Designing a nanobody against a DUF4168 domain-containing protein from Chlamydiia

Target sequence: MSDVGGVGGSQPEYSPEEIRGYKKDYEKGFDLFQRAFHAYNQPKVEEHKKEQLKKVMHEALNIMNETASIALKKDKLADEERLSNDYAAFVQNPTEENQKKVQSDLESLK

Starting nanobody, numbered sequentially along the chain: QVQLQESGGGLVQPGGSLRLSCAASGTTFRYHLVGWYRQAPGKERELVASISRLGSIEYAESVEGRFTISRDNVKNTLYLQMNSLKPEDTAMYYCRDARTQSWGQGTQVTVSS

A model of the two together, with the target as the first chain:
């Protein structure tokens, strides 16, 4: 990481306020992903819209992944990794089984 | 190389206003949790206001309602609008980028008759 111009930083790297900010961003990312996933899986969604929703889900998951180590308890990090893997599988092959796996992962992270 | 440069501090009478700016180079504020901290002589550095990547804002209780944090992603600049300034707001104000663990050099705000 880059160095500092002033003094103030010590262990731990983040203030309590910063940790709260990362937790809020994780929660917003989770909500965004969940809403986009629901919309993606509605009947008769145009392919054009599905592609837009995939971009939304990718961005939301990226935010969640970037903040998870700060936002989540250690025992939840495996659940977060599983969501990421199951989402990748769902995007490659959007079967009902793969959809249910993603939904189950989302429920476990609530 | 990350560099954060604060400006806009100065001497102001109680009840007055100031607007602080922090220009960033070598990084982009758009995707980062960034904020303003202050330190008065003999005191610990404390949060004034922060804004997250997704726009979540937190204020210190002592400044809520009087100060407004904002970010201009085009100019890559963080702002702090300070209204209804009090002598207790006198401090060195620092820009912080939590993602890069970076601090600016600070800008002095002095509120005095």
């Amino acid at each position: 990481m880059s160095d500092v111009g002033g003094v103030g930083g010590s262990q731990p790297e983040y203030s309590p306020e910063e940790i709260r900010g990362y937790k809020k961003d994780y929660e917003k990312g989770f909500d965004l992903f969940q809403r986009a996933f629901h919309a993606y899986n509605q009947p008769k969604v145009e392919e054009h819209k599905k592609e837009q929703l995939k971009k939304v889900m990718h961005e939301a998951l990226n935010i969640m992944n970037e903040t998870a180590s700060i936002a989540l308890k250690k025992d939840k990090l495996a659940d977060e990794e599983r969501l990421s893997n199951d989402y990748a599988a769902f995007v490659q092959n959007p079967t009902e089984e793969n959809q249910k796996k993603v939904q189950s992962d989302l429920e476990s992270l609530k | 190389q990350v560099q954060l440069q604060e400006s806009g501090g100065g001497l102001v009478q109680p009840g007055g206003s100031l607007r602080l700016s922090c220009a960033a180079s070598g990084t982009t504020f758009r995707y980062h949790l960034v904020g303003w901290y202050r330190q008065a002589p003999g005191k610990e550095r404390e949060l004034v206001a922060s804004i997250s990547r997704l726009g979540s804002i937190e204020y210190a209780e002592s400044v809520e309602g009087r100060f407004t944090i904002s970010r201009d992603n085009v100019k890559n600049t963080l702002y702090l609008q300070m209204n209804s300034l009090k002598p207790e707001d006198t401090a060195m104000y620092y820009c912080r980028d939590a993602r890069t663990q970076s601090w600016g050099q600070g800008t002095q705000v002095t509120v005095s008759s």

All structures and binding effects here are computed estimates that only experiments could confirm.

1. Do Y31L and E58K together improve, impair or maintain binding relative to the template, our best design so far? In the starting nanobody, Y31 of CDR1 makes no lasting contact, while E58 of CDR2 rests against target E17 and forms a salt bridge with target R20. The pair likely impairs binding. No reliable binding pose emerges. Lysine would put a positive charge beside R20, though the two replacements cannot be judged separately.

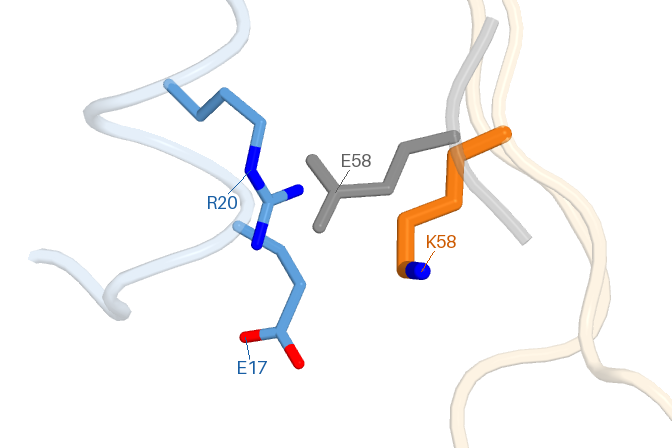
E58K near target E17 and R20, with the old side chain gray, the new one orange and target residues blue. Each close-up shows one of several predicted models, with close polar atoms joined by dashes; the description keeps to bonds found in a majority of the models.

2. What affinity change is expected from Q101N, where the CDR3 glutamine lies against target E13 and hydrogen-bonds to its backbone? A large decrease is predicted, and the nanobody's placement becomes uncertain. Asparagine keeps the amide but is one carbon shorter, so it may not reach.

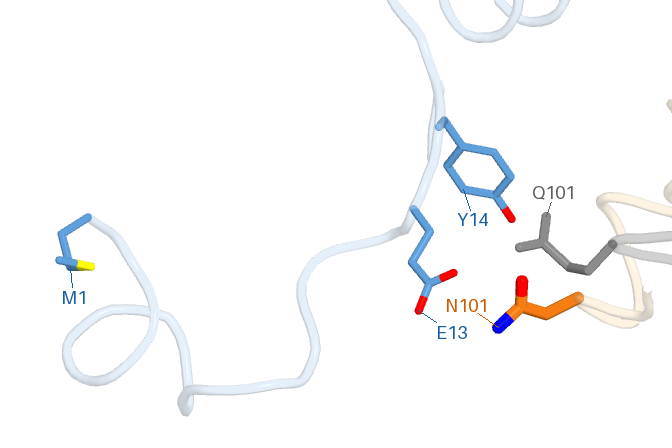
Q101N with target M1, E13 and Y14.

3. Is L54Y better, worse or the same as the template, whose CDR2 leucine nestles against target D25, K28 and I63? Much worse, by prediction. The variant has no dependable pose, perhaps because a rigid aromatic ring fits poorly where leucine sits between helical segments.

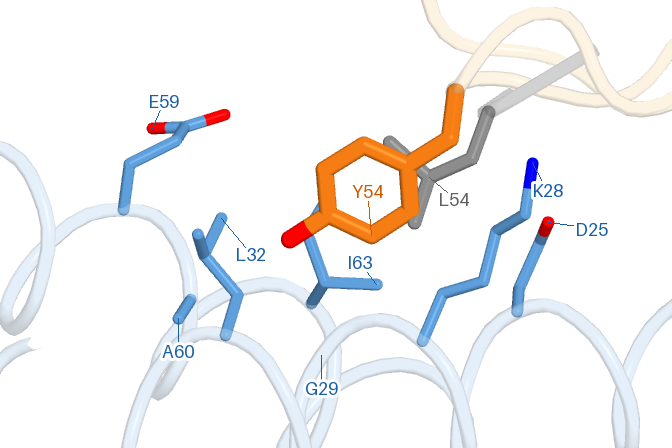
L54Y among target residues including D25, K28 and I63.

4. Is Q101E likely to strengthen binding, given the glutamine's hydrogen bond to the backbone of target E13? No, it probably weakens it greatly. The complex cannot be modelled with confidence. Glutamate has the same length but lacks the amide's hydrogen donor, and it brings negative charge to an acidic patch.

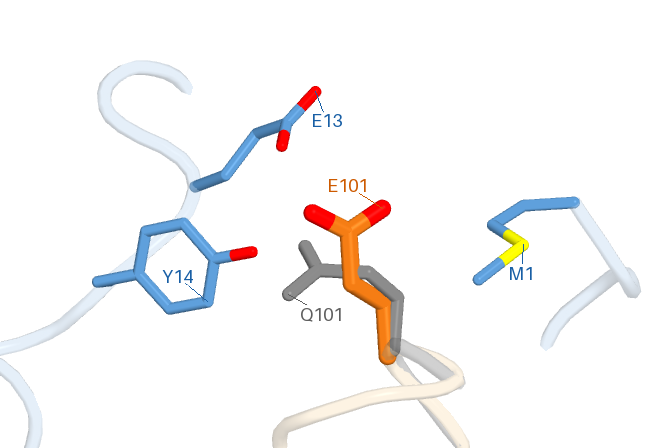
Q101E laid onto the earlier design's pose, with target M1, E13 and Y14.

5. What would you expect from G55T, at a CDR2 glycine that only grazes target K28? Probably much weaker binding, with no trustworthy pose. So slight a contact explains little, but glycine allows backbone angles that the loop may need.

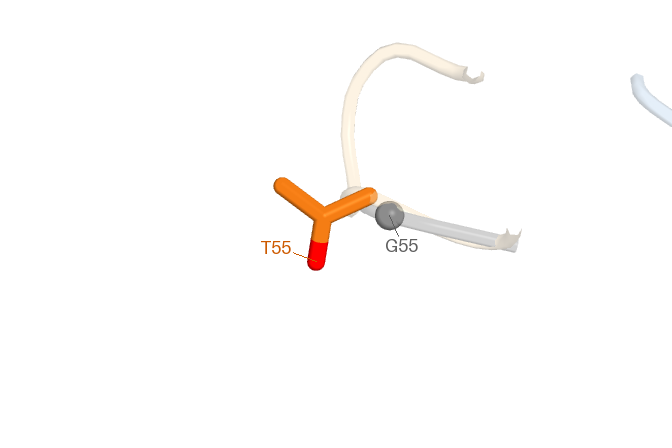
G55T, with no target residue close enough to be drawn.

6. If we introduce Q101R, exchanging the glutamine beside target E13 for a positive residue, does binding go down? Yes, it is predicted to drop sharply, and the pose is again unresolved. With three different replacements faring badly, this position seems to depend on glutamine's particular length and neutral amide.

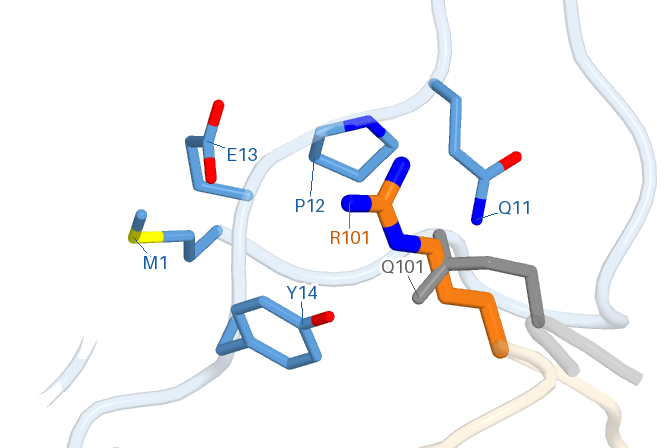
Q101R with target M1 and Q11 through Y14.

7. Do L54W and R96Q improve, impair or maintain binding? L54 touches target D25, K28 and I63, while R96 in CDR3 forms a salt bridge with target E18 and a hydrogen bond to the E13 backbone. They likely impair it severely, leaving no convincing pose. Another large ring at 54 could be responsible, as could the lost charge at 96.

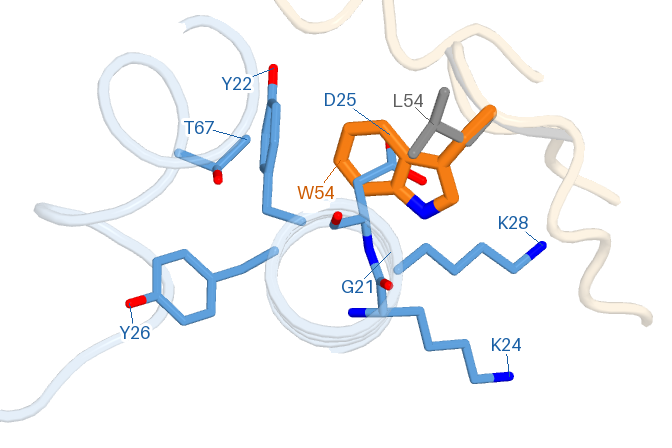
L54W laid onto the earlier design's pose, with target residues including K24, D25 and K28.

8. What affinity change should follow E58I, which removes the glutamate lying between target E17 and R20? A steep decrease is computed. The variant finds no clear placement. Isoleucine can pack but cannot pair with R20, which suggests that the salt bridge matters.

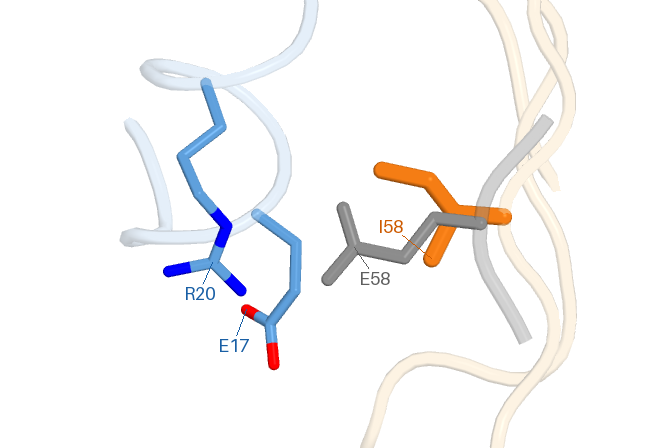
E58I with target E17 and R20.

9. Is the variant with L33R and S56P better, worse or the same? L33 in CDR1 sits against target E18, G21 and Y22, while S56 in CDR2 touches target K24 and hydrogen-bonds to K28. Far worse, in the prediction, with no credible pose. Arginine may crowd the helix face, and proline removes a hydroxyl while constraining the loop, so either could be the cause.

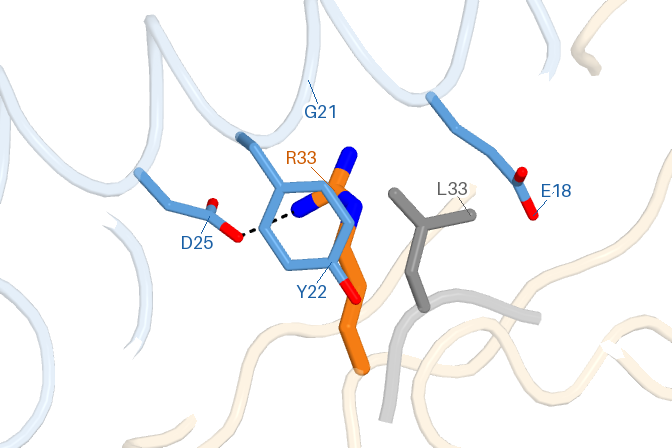
L33R with target E18, G21, Y22 and D25.

10. Is S56M alone likely to strengthen binding, where serine meets target K24 and K28? No, it probably weakens it considerably. The docking becomes unreliable. Like proline, methionine lacks the hydroxyl that bonds to K28, and a small polar group may suit these lysines better.

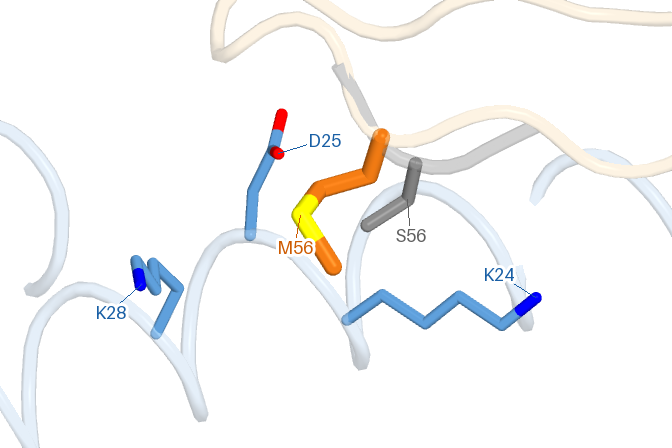
S56M with target K24, D25 and K28.

11. What would you expect from S52T, at a CDR2 serine that hydrogen-bonds to target D25? Probably much stronger binding. Threonine keeps that bond and also packs against target G21 and D25. Its extra methyl group plausibly fills the space that glycine, having no side chain, leaves on the helix. This variant becomes the template.

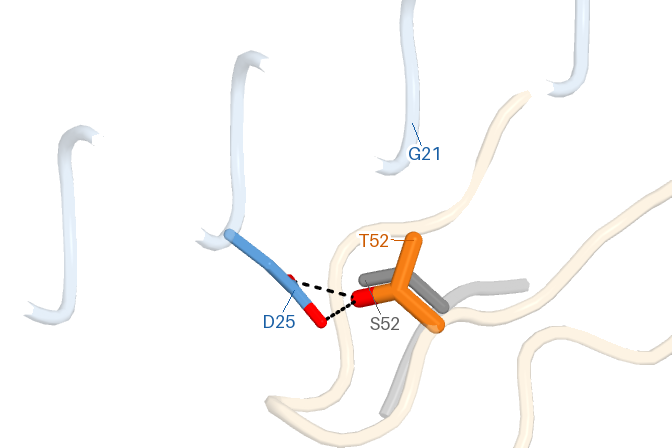
S52T with target G21 and D25.

12. If we now introduce E58Y, in place of the glutamate paired with target R20, does binding go down? Yes, a large drop is predicted, and no well-defined pose remains. An aromatic ring can stack on arginine, but here it appears to be no substitute for the negative charge.

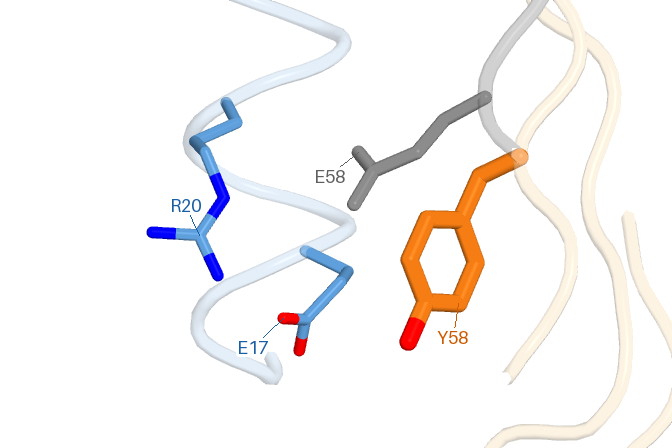
E58Y with target E17 and R20.

13. Does G55S improve, impair or maintain binding, given that this glycine has no persistent target contact in the current template? It likely impairs binding. Serine gains no contact, and the nanobody's Q101 loses its hydrogen bond to the target E13 backbone. Together with G55T, this hints that a side chain here disturbs the loop and shifts the fit elsewhere.

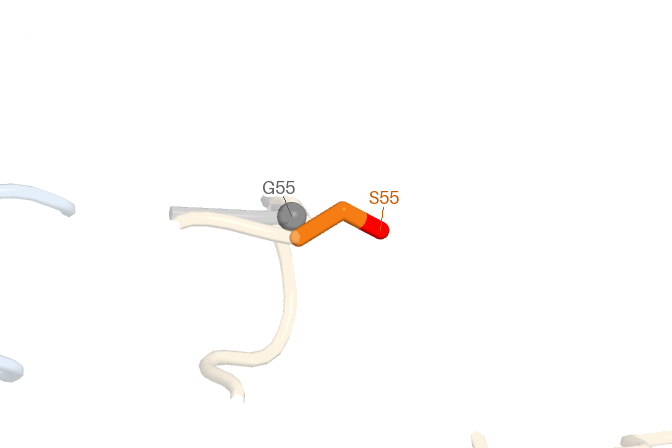
G55S, with no target residue near enough to be shown.

14. What affinity change is expected from R53F, where the template's CDR2 arginine leans on target I63 and bonds through its backbone to target D25? An increase is predicted. Phenylalanine keeps both contacts. The nanobody's R30 gains a salt bridge with target E59, and its Y31 packs against and hydrogen-bonds to that same residue, although its A98 loses touch with target Y22. A hydrophobic ring may suit I63 better and help CDR1 settle. The template now carries S52T and R53F.

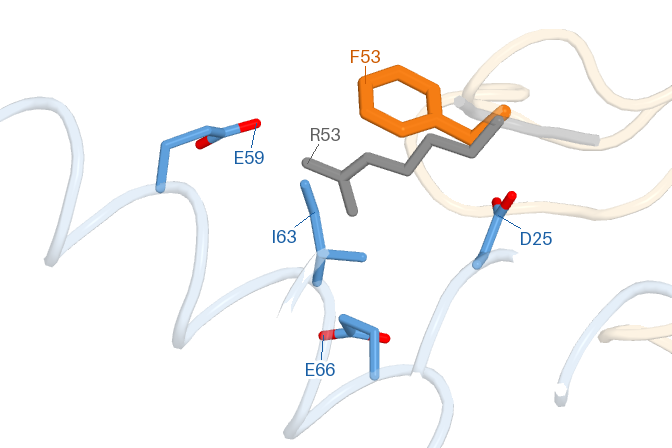
R53F with target D25, E59, I63 and E66.

15. Is the variant with L33H and R96K better, worse or the same? L33 contacts target E18, G21 and Y22, with a backbone hydrogen bond to Y22, and R96 pairs with target E18. Better, by prediction. H33 gives up G21, keeps the other contacts, and adds packing and a hydrogen bond with target E17. K96 preserves the salt bridge. The nanobody's S50 and Q101 gain hydrogen bonds to target E17 and E18 respectively, while its E58 comes close to the like-charged E17, and its Y31, S56 and A98 each lose some packing. Richer hydrogen bonding to the two target glutamates may explain the gain, but neither replacement can be credited alone. Both join the template.

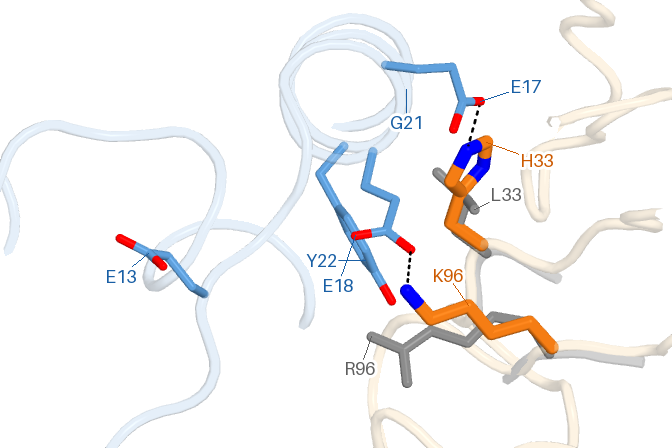
L33H and R96K with target E13, E17, E18, G21 and Y22.

16. Is E58D likely to strengthen binding, now that the glutamate pairs with target R20 but also lies near the negative E17? No, it probably weakens it. Aspartate stays close to E17 yet loses the salt bridge, and the nanobody's H33 loses its contacts with E17 and its backbone bond to target Y22. Position 58 apparently needs glutamate's reach as well as its charge.

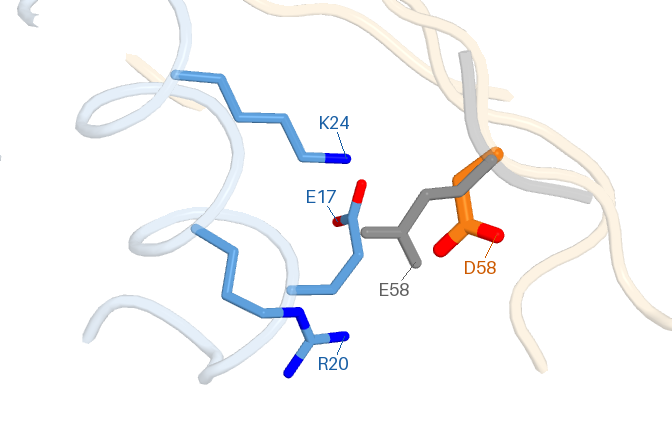
E58D with target E17, R20 and K24.

17. What would you expect T52S and R99G to do together? T52 packs on target G21 and D25 and hydrogen-bonds to D25, while R99 in CDR3 bonds through its backbone to target Y22 and also to the backbone of target E66. They probably weaken binding greatly. S52 retains only the hydrogen bond, and G99 merely brushes Y22. The nanobody's Y31 trades its bond to target E59 for one to N62 and loses packing on N62 and I63. New contacts from its A98 to target Y14 and its Q101 to the E13 backbone seem not to compensate. Undoing S52T is a likely contributor, but the share due to R99G is unknown.

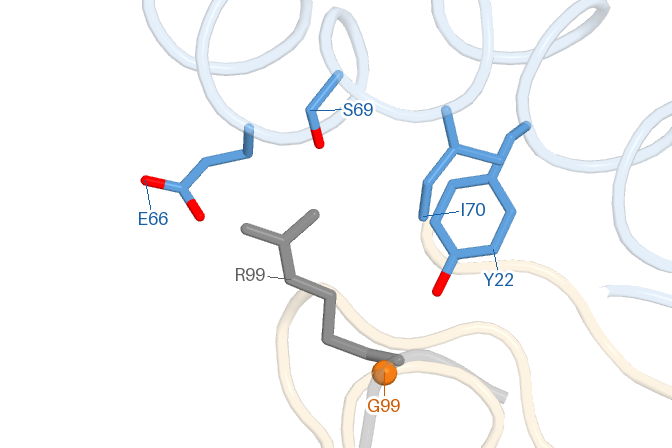
R99G with target Y22, E66, S69 and I70.

The best design overall is the template from variant 15, carrying L33H, S52T, R53F and R96K. It is predicted to bind far better than the starting nanobody, with a confidently modelled interface.

Final sequence: QVQLQESGGGLVQPGGSLRLSCAASGTTFRYHHVGWYRQAPGKERELVASITFLGSIEYAESVEGRFTISRDNVKNTLYLQMNSLKPEDTAMYYCKDARTQSWGQGTQVTVSS

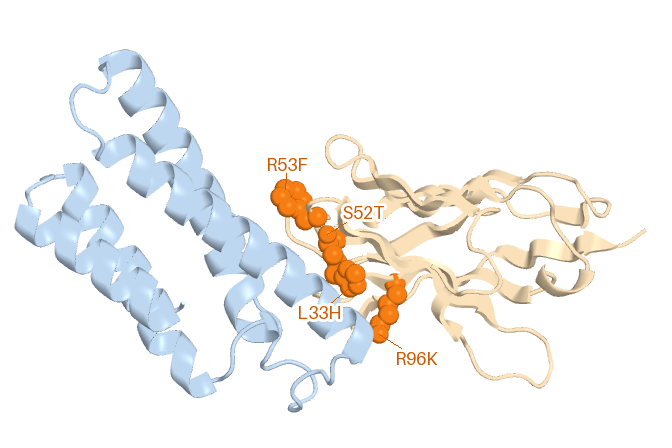
The final complex, with the target pale blue, the nanobody pale orange and side chains that differ from the start as orange spheres.

So what does this target want from a binder? The predictions favor polar and charged partners along the helix face from target E17 to K28. Binder H33 and S50 hydrogen-bond to E17, while a positive residue at 96 and glutamine at 101 engage E18. A full-length glutamate at 58 reaches R20, threonine at 52 covers G21 and bonds to D25, and serine at 56 meets K28. Near target I63 they favor hydrophobic side chains, phenylalanine at 53 and leucine at 54. Binder R30 and Y31 hold target E59, and R99 links Y22 with E66, though none of these three is tested alone.

The predictions argue against large rings at 54, a side chain at 55, losing the hydroxyl at 56, and changing the length or charge at 58 or 101. Even conservative replacements fare badly at those last two positions, whereas the favored ones keep an existing anchor and add contacts around it.